# Tuning an antibody Fv against Magnetospira AcpP

Target, the putative acyl carrier protein AcpP from Magnetospira sp.: MSQETMETEVRHLLAAIIDTDAAALTPEAAINSFPGWDSFAHMNIMMMLNETFQVPIDETTIIRCTSLSGILEMLKT

Starting antibody Fv: VH: EVQLVQSGAEVKKPGSSVKVSCKASGYTFTYYNIHWVRQAPGQGLEWIGYIVPRLGIAKYAQKFQGRVTLTSDKSTSTAYMELSSLRSEDTAVYYCARRDDSNSMLGVWGQGTTVTVSS VL: DIQMTQSPSSLSASVGDRVTITCRASEHIDGYLSWYQQKPGKVPKLLIYNADSLAEGVPSRFSGSGSGTDFTLTISSLQPEDVATYYCQHRESGTRTFGQGTRLEIK

The site combines a largely nonpolar helical surface (target L13, A16, I17, M47 and M48), edged by target E9 and H12, with an acidic loop (target D19, T20 and D21). The starting heavy chain touches both parts, while the light chain meets the loop. Numbering runs sequentially along each chain, without an antibody numbering scheme. All structures and binding outcomes here are computed predictions, not measurements.

## Design 1

Heavy-chain R99K and S102D give higher predicted affinity than the start. Arginine held target T20; lysine keeps that backbone hydrogen bond, adds one to target A15 and lies against target D19. Position 102 only grazes target D21 either way. Heavy-chain Y50, V52 and D101 gain contacts, while H35 loses one. Neither substitution can be credited alone, and both enter the running best.

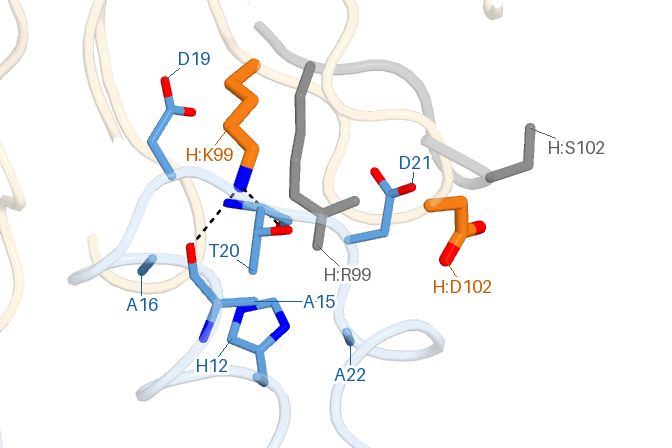
Heavy-chain R99K and S102D near target A15, D19, T20 and D21, with old side chains gray, new ones orange and target residues blue. In every panel, a dashed line is a polar contact in that particular model; the text follows the consensus of the predictions, so the two can differ.

## Design 2

With heavy-chain Y31H, Y50W and D101Y plus light-chain Y32I, predicted affinity is lower. Heavy-chain 50 loses its hydrogen bond to the target I17 backbone, and 101 trades its bond to target H12 for a backbone bond with target A22. Heavy-chain 31 stays peripheral, and light-chain 32 loses its faint touch on target D21. The lost bonds may matter, but the effects are entangled.

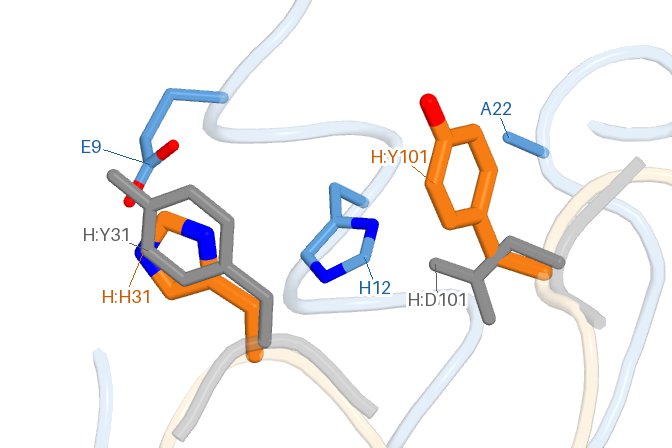
Heavy-chain D101Y and Y31H with target E9, H12 and A22.

## Design 3

Heavy-chain V52I makes predicted affinity much higher and joins the running best. Valine rested on target A16, whereas isoleucine, one carbon larger, reaches target I17. Light-chain S93 and G94 gain hydrogen bonds to target I18 and D19, although heavy-chain Y50 and I57 each lose a contact. The benefit may come from the whole Fv settling differently as well as from local nonpolar packing.

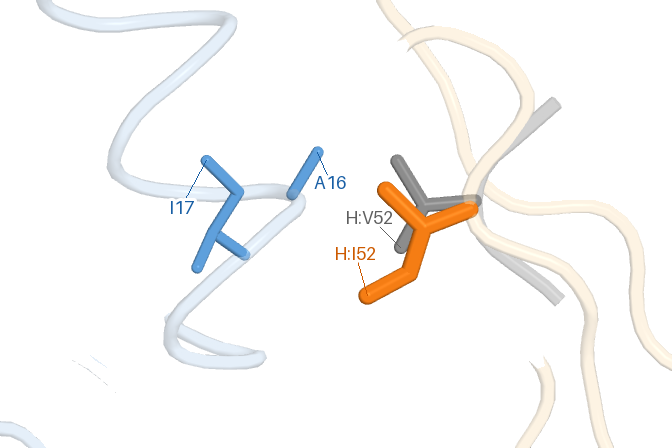
Heavy-chain V52I beside target A16 and I17.

## Design 4

Heavy-chain Y31N lowers predicted affinity. The tyrosine ring lay against target E9 and H12, while the smaller asparagine only brushes the helix. Heavy-chain R54 also loses its salt bridge to target E9 and its contact with target L13. A broad ring seems to help seat this edge.

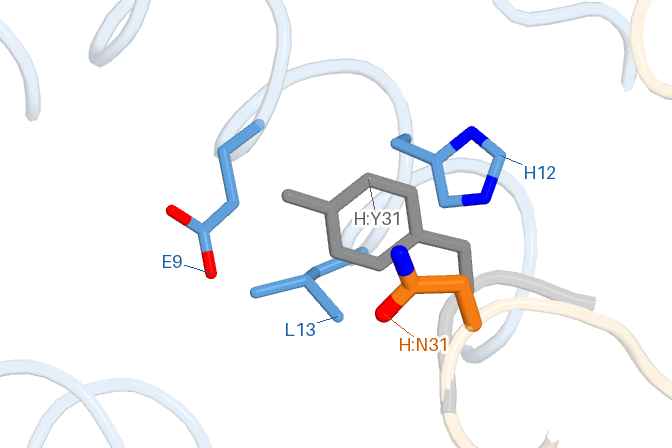
Heavy-chain Y31N with target E9, H12 and L13.

## Design 5

After heavy-chain N33L and D101H, predicted affinity is much lower. N33 hydrogen-bonded to the target A16 backbone, and D101 to target H12 and A22. Leucine's side chain cannot make such a bond, which may contribute, but the complex is modelled too uncertainly to describe new contacts.

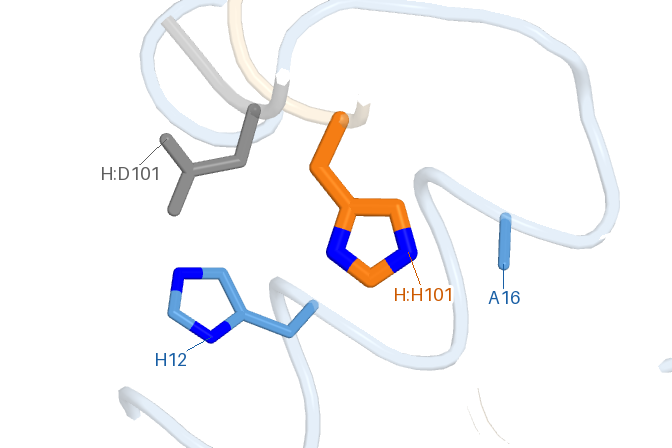
Heavy-chain D101H with target H12 and A16.

## Design 6

Light-chain T95G leaves predicted affinity about the same. Both residues merely skim target D19, so the threonine side chain probably contributes little. Design 3 remains the running best.

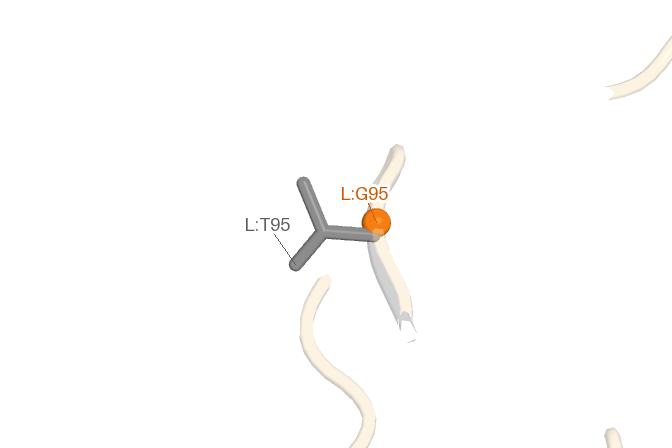
Light-chain T95G, with no target residue close enough to be drawn.

## Design 7

Heavy-chain R54V and D102S with light-chain A51V and R91K raise predicted affinity. Heavy-chain 54 gives up its salt bridge to target E9, and valine nestles against target L13 and M48, a natural match for a nonpolar side chain. Light-chain K91 keeps the backbone bond to target D19, while the salt bridge to target D21 passes from light-chain 91 to heavy-chain K99.

Heavy-chain 102, serine again, stays marginal, and light-chain 51 has no persistent contact. All four substitutions enter the running best, with their individual shares unknown.

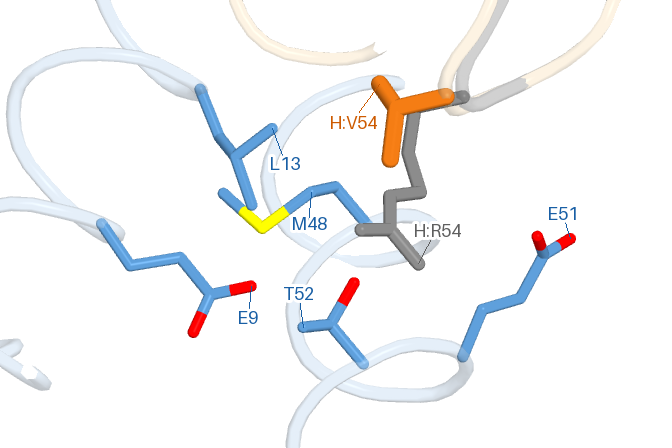
Heavy-chain R54V among target E9, L13, M48, E51 and T52.

## Design 8

Heavy-chain V54W and L55W send predicted affinity much lower. Position 54 still meets target L13 and M48 and adds target T52, while 55 still covers target I17, N44, M47 and M48. The contacts alone do not explain the drop, though two adjacent tryptophans may be too bulky to sit well.

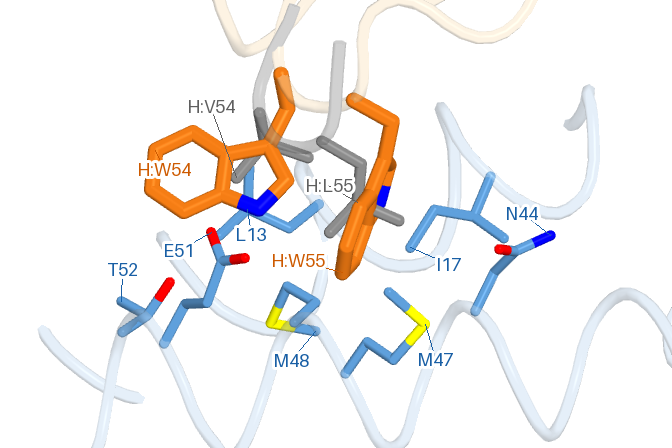
Heavy-chain V54W and L55W facing target L13, I17, N44, M47, M48 and T52.

## Design 9

For heavy-chain S104Y with light-chain S93T, predicted affinity is essentially unchanged. The serines hydrogen-bonded to the backbone of target D21 and I18, respectively. Tyrosine instead leans on target D21 and threonine on target G36, so packing may offset the lost bonds. Neither is kept.

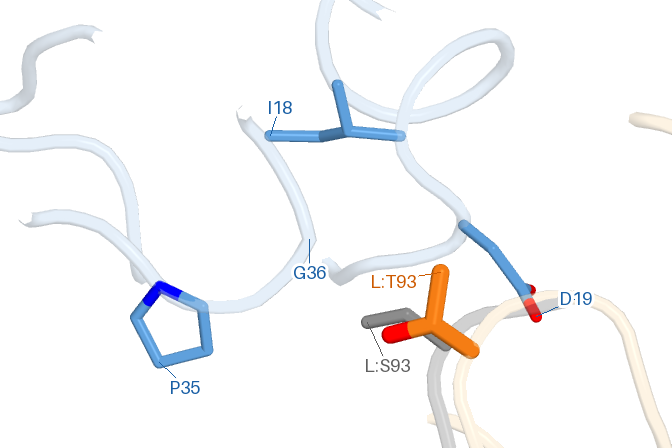
Light-chain S93T near target I18, D19, P35 and G36.

## Design 10

Predicted affinity is lower with heavy-chain T30L, Y32K, K99H and S104Y. Positions 30 and 32 remain at the fringe, and Y104 replaces a hydrogen bond with packing against target T20 and D21. Histidine at 99, shorter and mostly neutral, loses the salt bridge to target D21 and finds no lasting contact. That is a plausible cause, though not an isolated one.

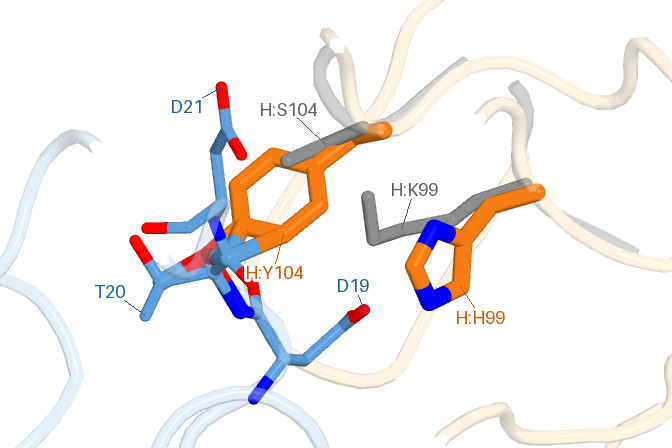
Heavy-chain S104Y and K99H by target D19, T20 and D21.

## Design 11

Heavy-chain V54A and light-chain G94L yield much lower predicted affinity. Alanine gives up valine's snug contact with target L13 and M48. Leucine presses against target D19 where glycine made a backbone hydrogen bond, and light-chain S93 loses its bond to target I18. Despite a new salt bridge from light-chain K91 to target D19, both parts of the site appear disturbed.

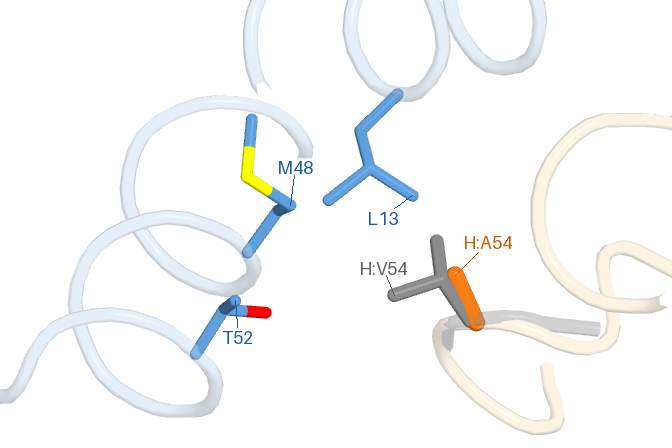
Heavy-chain V54A with target L13, M48 and T52.

## Design 12

Combining heavy-chain V54I, L55Y and S104E with light-chain R96D leaves predicted affinity much lower. No reliable binding arrangement emerges, so the new contacts are unknown. The original residues covered the nonpolar patch, bonded to the target D21 backbone and paired with target D19. Placing two acids beside an acidic loop could well cause repulsion.

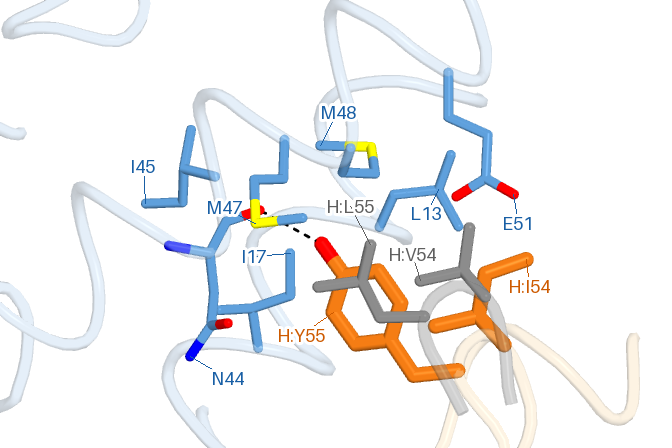
Heavy-chain L55Y and V54I near target L13, I17, N44, M47 and M48.

## Design 13

With heavy-chain S102H and light-chain R96D, predicted affinity is much lower. Heavy-chain 102 still only grazes target D21, but light-chain 96 loses its salt bridge to target D19 and drops out of contact. Light-chain K91 picks up a bridge to that aspartate, yet light-chain S93 and G94 lose their hydrogen bonds. The charge reversal, shared with design 12, is the likelier cause.

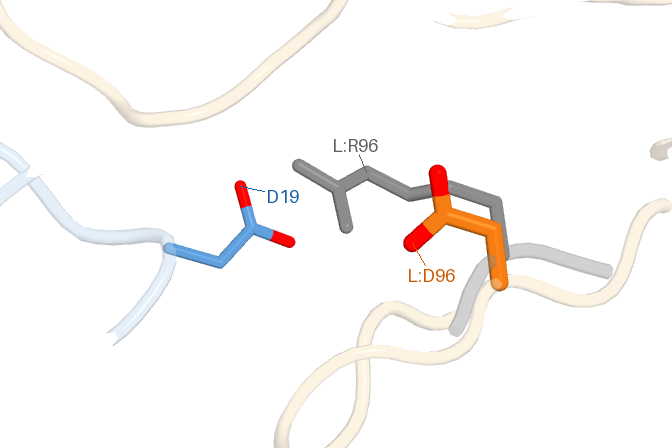
Light-chain R96D and target D19.

## Design 14

Heavy-chain T30I and I52T produce no clear change in predicted affinity and are not kept. I30 makes firmer contact with target L13, T52 shifts from target I17 to A16, and heavy-chain I57 regains target N44. These gains may compensate, so contact between heavy-chain 52 and target I17 does not look indispensable.

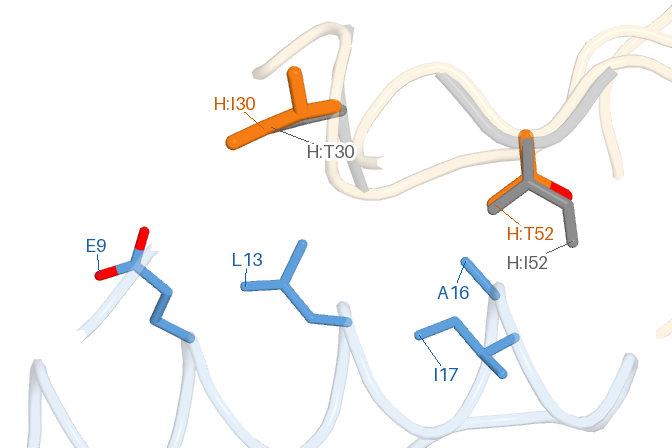
Heavy-chain I52T and T30I along target E9, L13, A16 and I17.

## Design 15

Heavy-chain V54Y on its own lowers predicted affinity. Tyrosine retains contact with target L13 and M48 and adds a hydrogen bond to target T52. However, heavy-chain L55 loses target M48, and light-chain S93 loses its bond to target I18. The ring probably displaces its neighbours, costing more than the new bond returns.

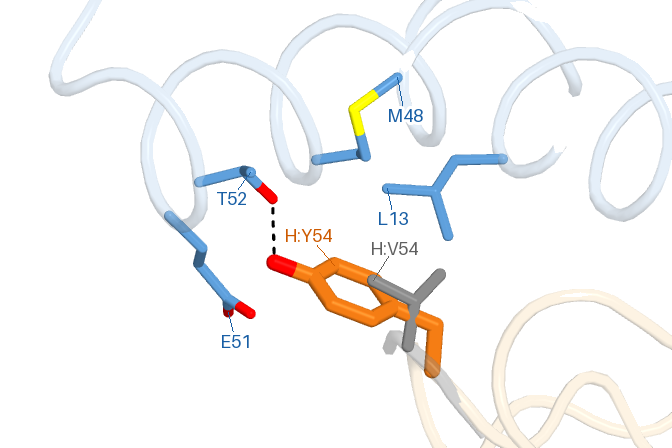
Heavy-chain V54Y among target L13, M48, E51 and T52.

## Design 16

Predicted affinity holds roughly level with heavy-chain I52T, V54I, K99R and S102D. T52 again moves to target A16, while I54 touches target L13 and I17, perhaps covering for it. R99 exchanges the target D21 salt bridge for packing there and a bond to the target T20 backbone, and 102 stays marginal. The set is tolerated but not carried forward.

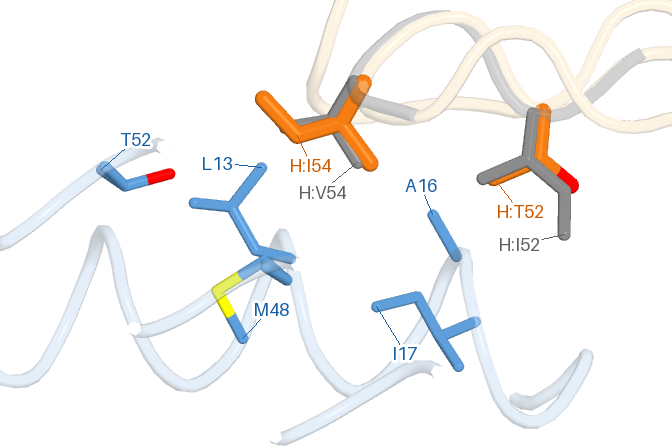
Heavy-chain V54I and I52T with target L13, A16, I17 and M48.

## Design 17

Heavy-chain N33V, L55I and S104M plus light-chain S93I give lower predicted affinity. Heavy-chain 33 and 104 and light-chain 93 all lose hydrogen bonds to the target backbone, leaving only packing contacts. Heavy-chain 55 and 52 both lose target I17. Design 9 tolerated losing the two serine bonds, so the changes at heavy-chain 33 and 55 are suspects, though neither is tested alone.

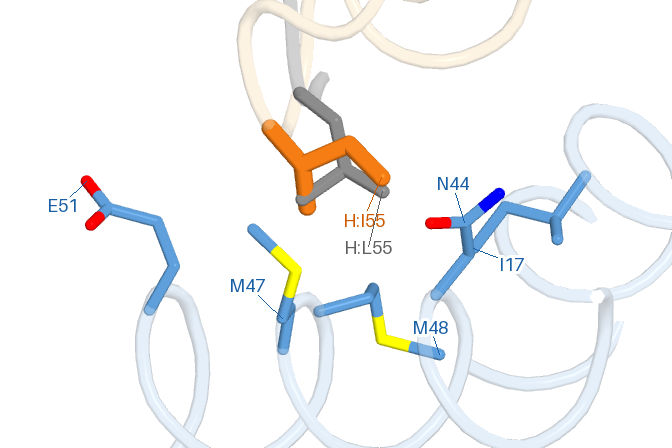
Heavy-chain L55I facing target I17, N44, M47 and M48.

## Design 18

Heavy-chain Y31K results in lower predicted affinity. Lysine touches target E9 and H12 as tyrosine did, but forms no salt bridge with the glutamate. Elsewhere, heavy-chain K99 loses its bridge to target D21, while K74 and S104 gain polar contacts. The contacts give no clear explanation, although a flexible chain may replace a flat ring poorly.

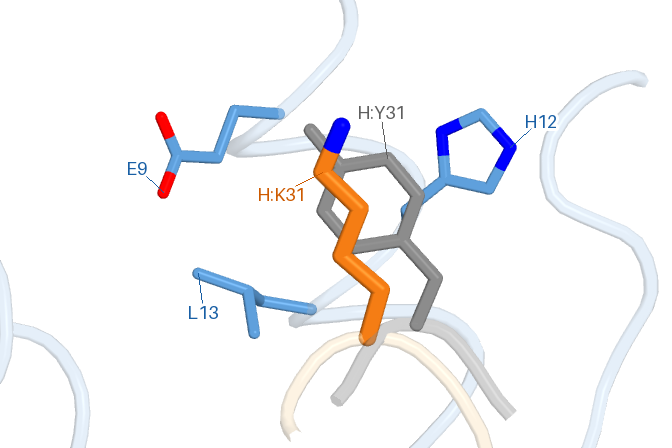
Heavy-chain Y31K beside target E9, H12 and L13.

## The overall best and what the target favors

Design 7 is the overall best, with a confidently modelled interface and much higher predicted affinity than the start. It carries heavy-chain V52I, R54V and R99K and light-chain A51V and R91K.

Its sequence: VH: EVQLVQSGAEVKKPGSSVKVSCKASGYTFTYYNIHWVRQAPGQGLEWIGYIIPVLGIAKYAQKFQGRVTLTSDKSTSTAYMELSSLRSEDTAVYYCARKDDSNSMLGVWGQGTTVTVSS VL: DIQMTQSPSSLSASVGDRVTITCRASEHIDGYLSWYQQKPGKVPKLLIYNVDSLAEGVPSRFSGSGSGTDFTLTISSLQPEDVATYYCQHKESGTRTFGQGTRLEIK

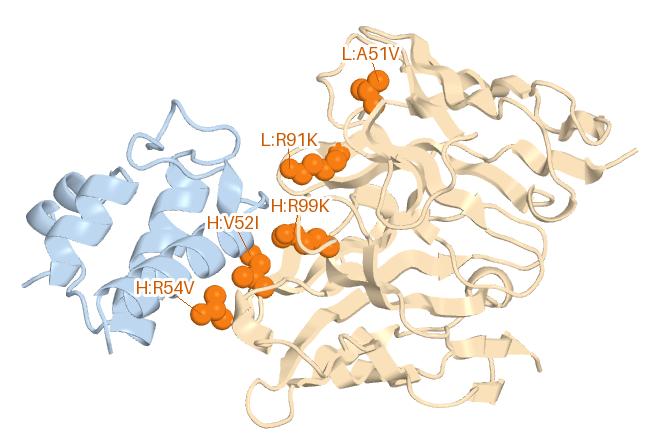
The whole final complex, with the target pale blue, the binder pale orange and side chains that differ from the start as orange spheres.

On the helical surface, the predictions favor medium-sized aliphatic side chains: heavy-chain I52 against target I17, V54 against target L13 and M48, and L55 across target I17, N44, M47 and M48. Isoleucine clearly beats valine at heavy-chain 52, although threonine is tolerated alongside other changes. Heavy-chain 31 prefers tyrosine to asparagine or lysine over target E9 and H12, and heavy-chain N33 supplies a hydrogen bond to the target A16 backbone.

At the acidic loop, they favor positive charge and hydrogen bonding. Light-chain R96 and K91 engage target D19, supported by light-chain G94 and heavy-chain Y50, while heavy-chain 99 suits lysine or arginine near target D21. Heavy-chain S104 and light-chain S93 add backbone bonds but appear more replaceable.

The predictions argue against aromatic bulk at heavy-chain 54. On evidence from combined substitutions, they also disfavor an acid at light-chain 96, leucine at light-chain 94, alanine at heavy-chain 54, aromatics at heavy-chain 55 and nonpolar replacements for heavy-chain N33.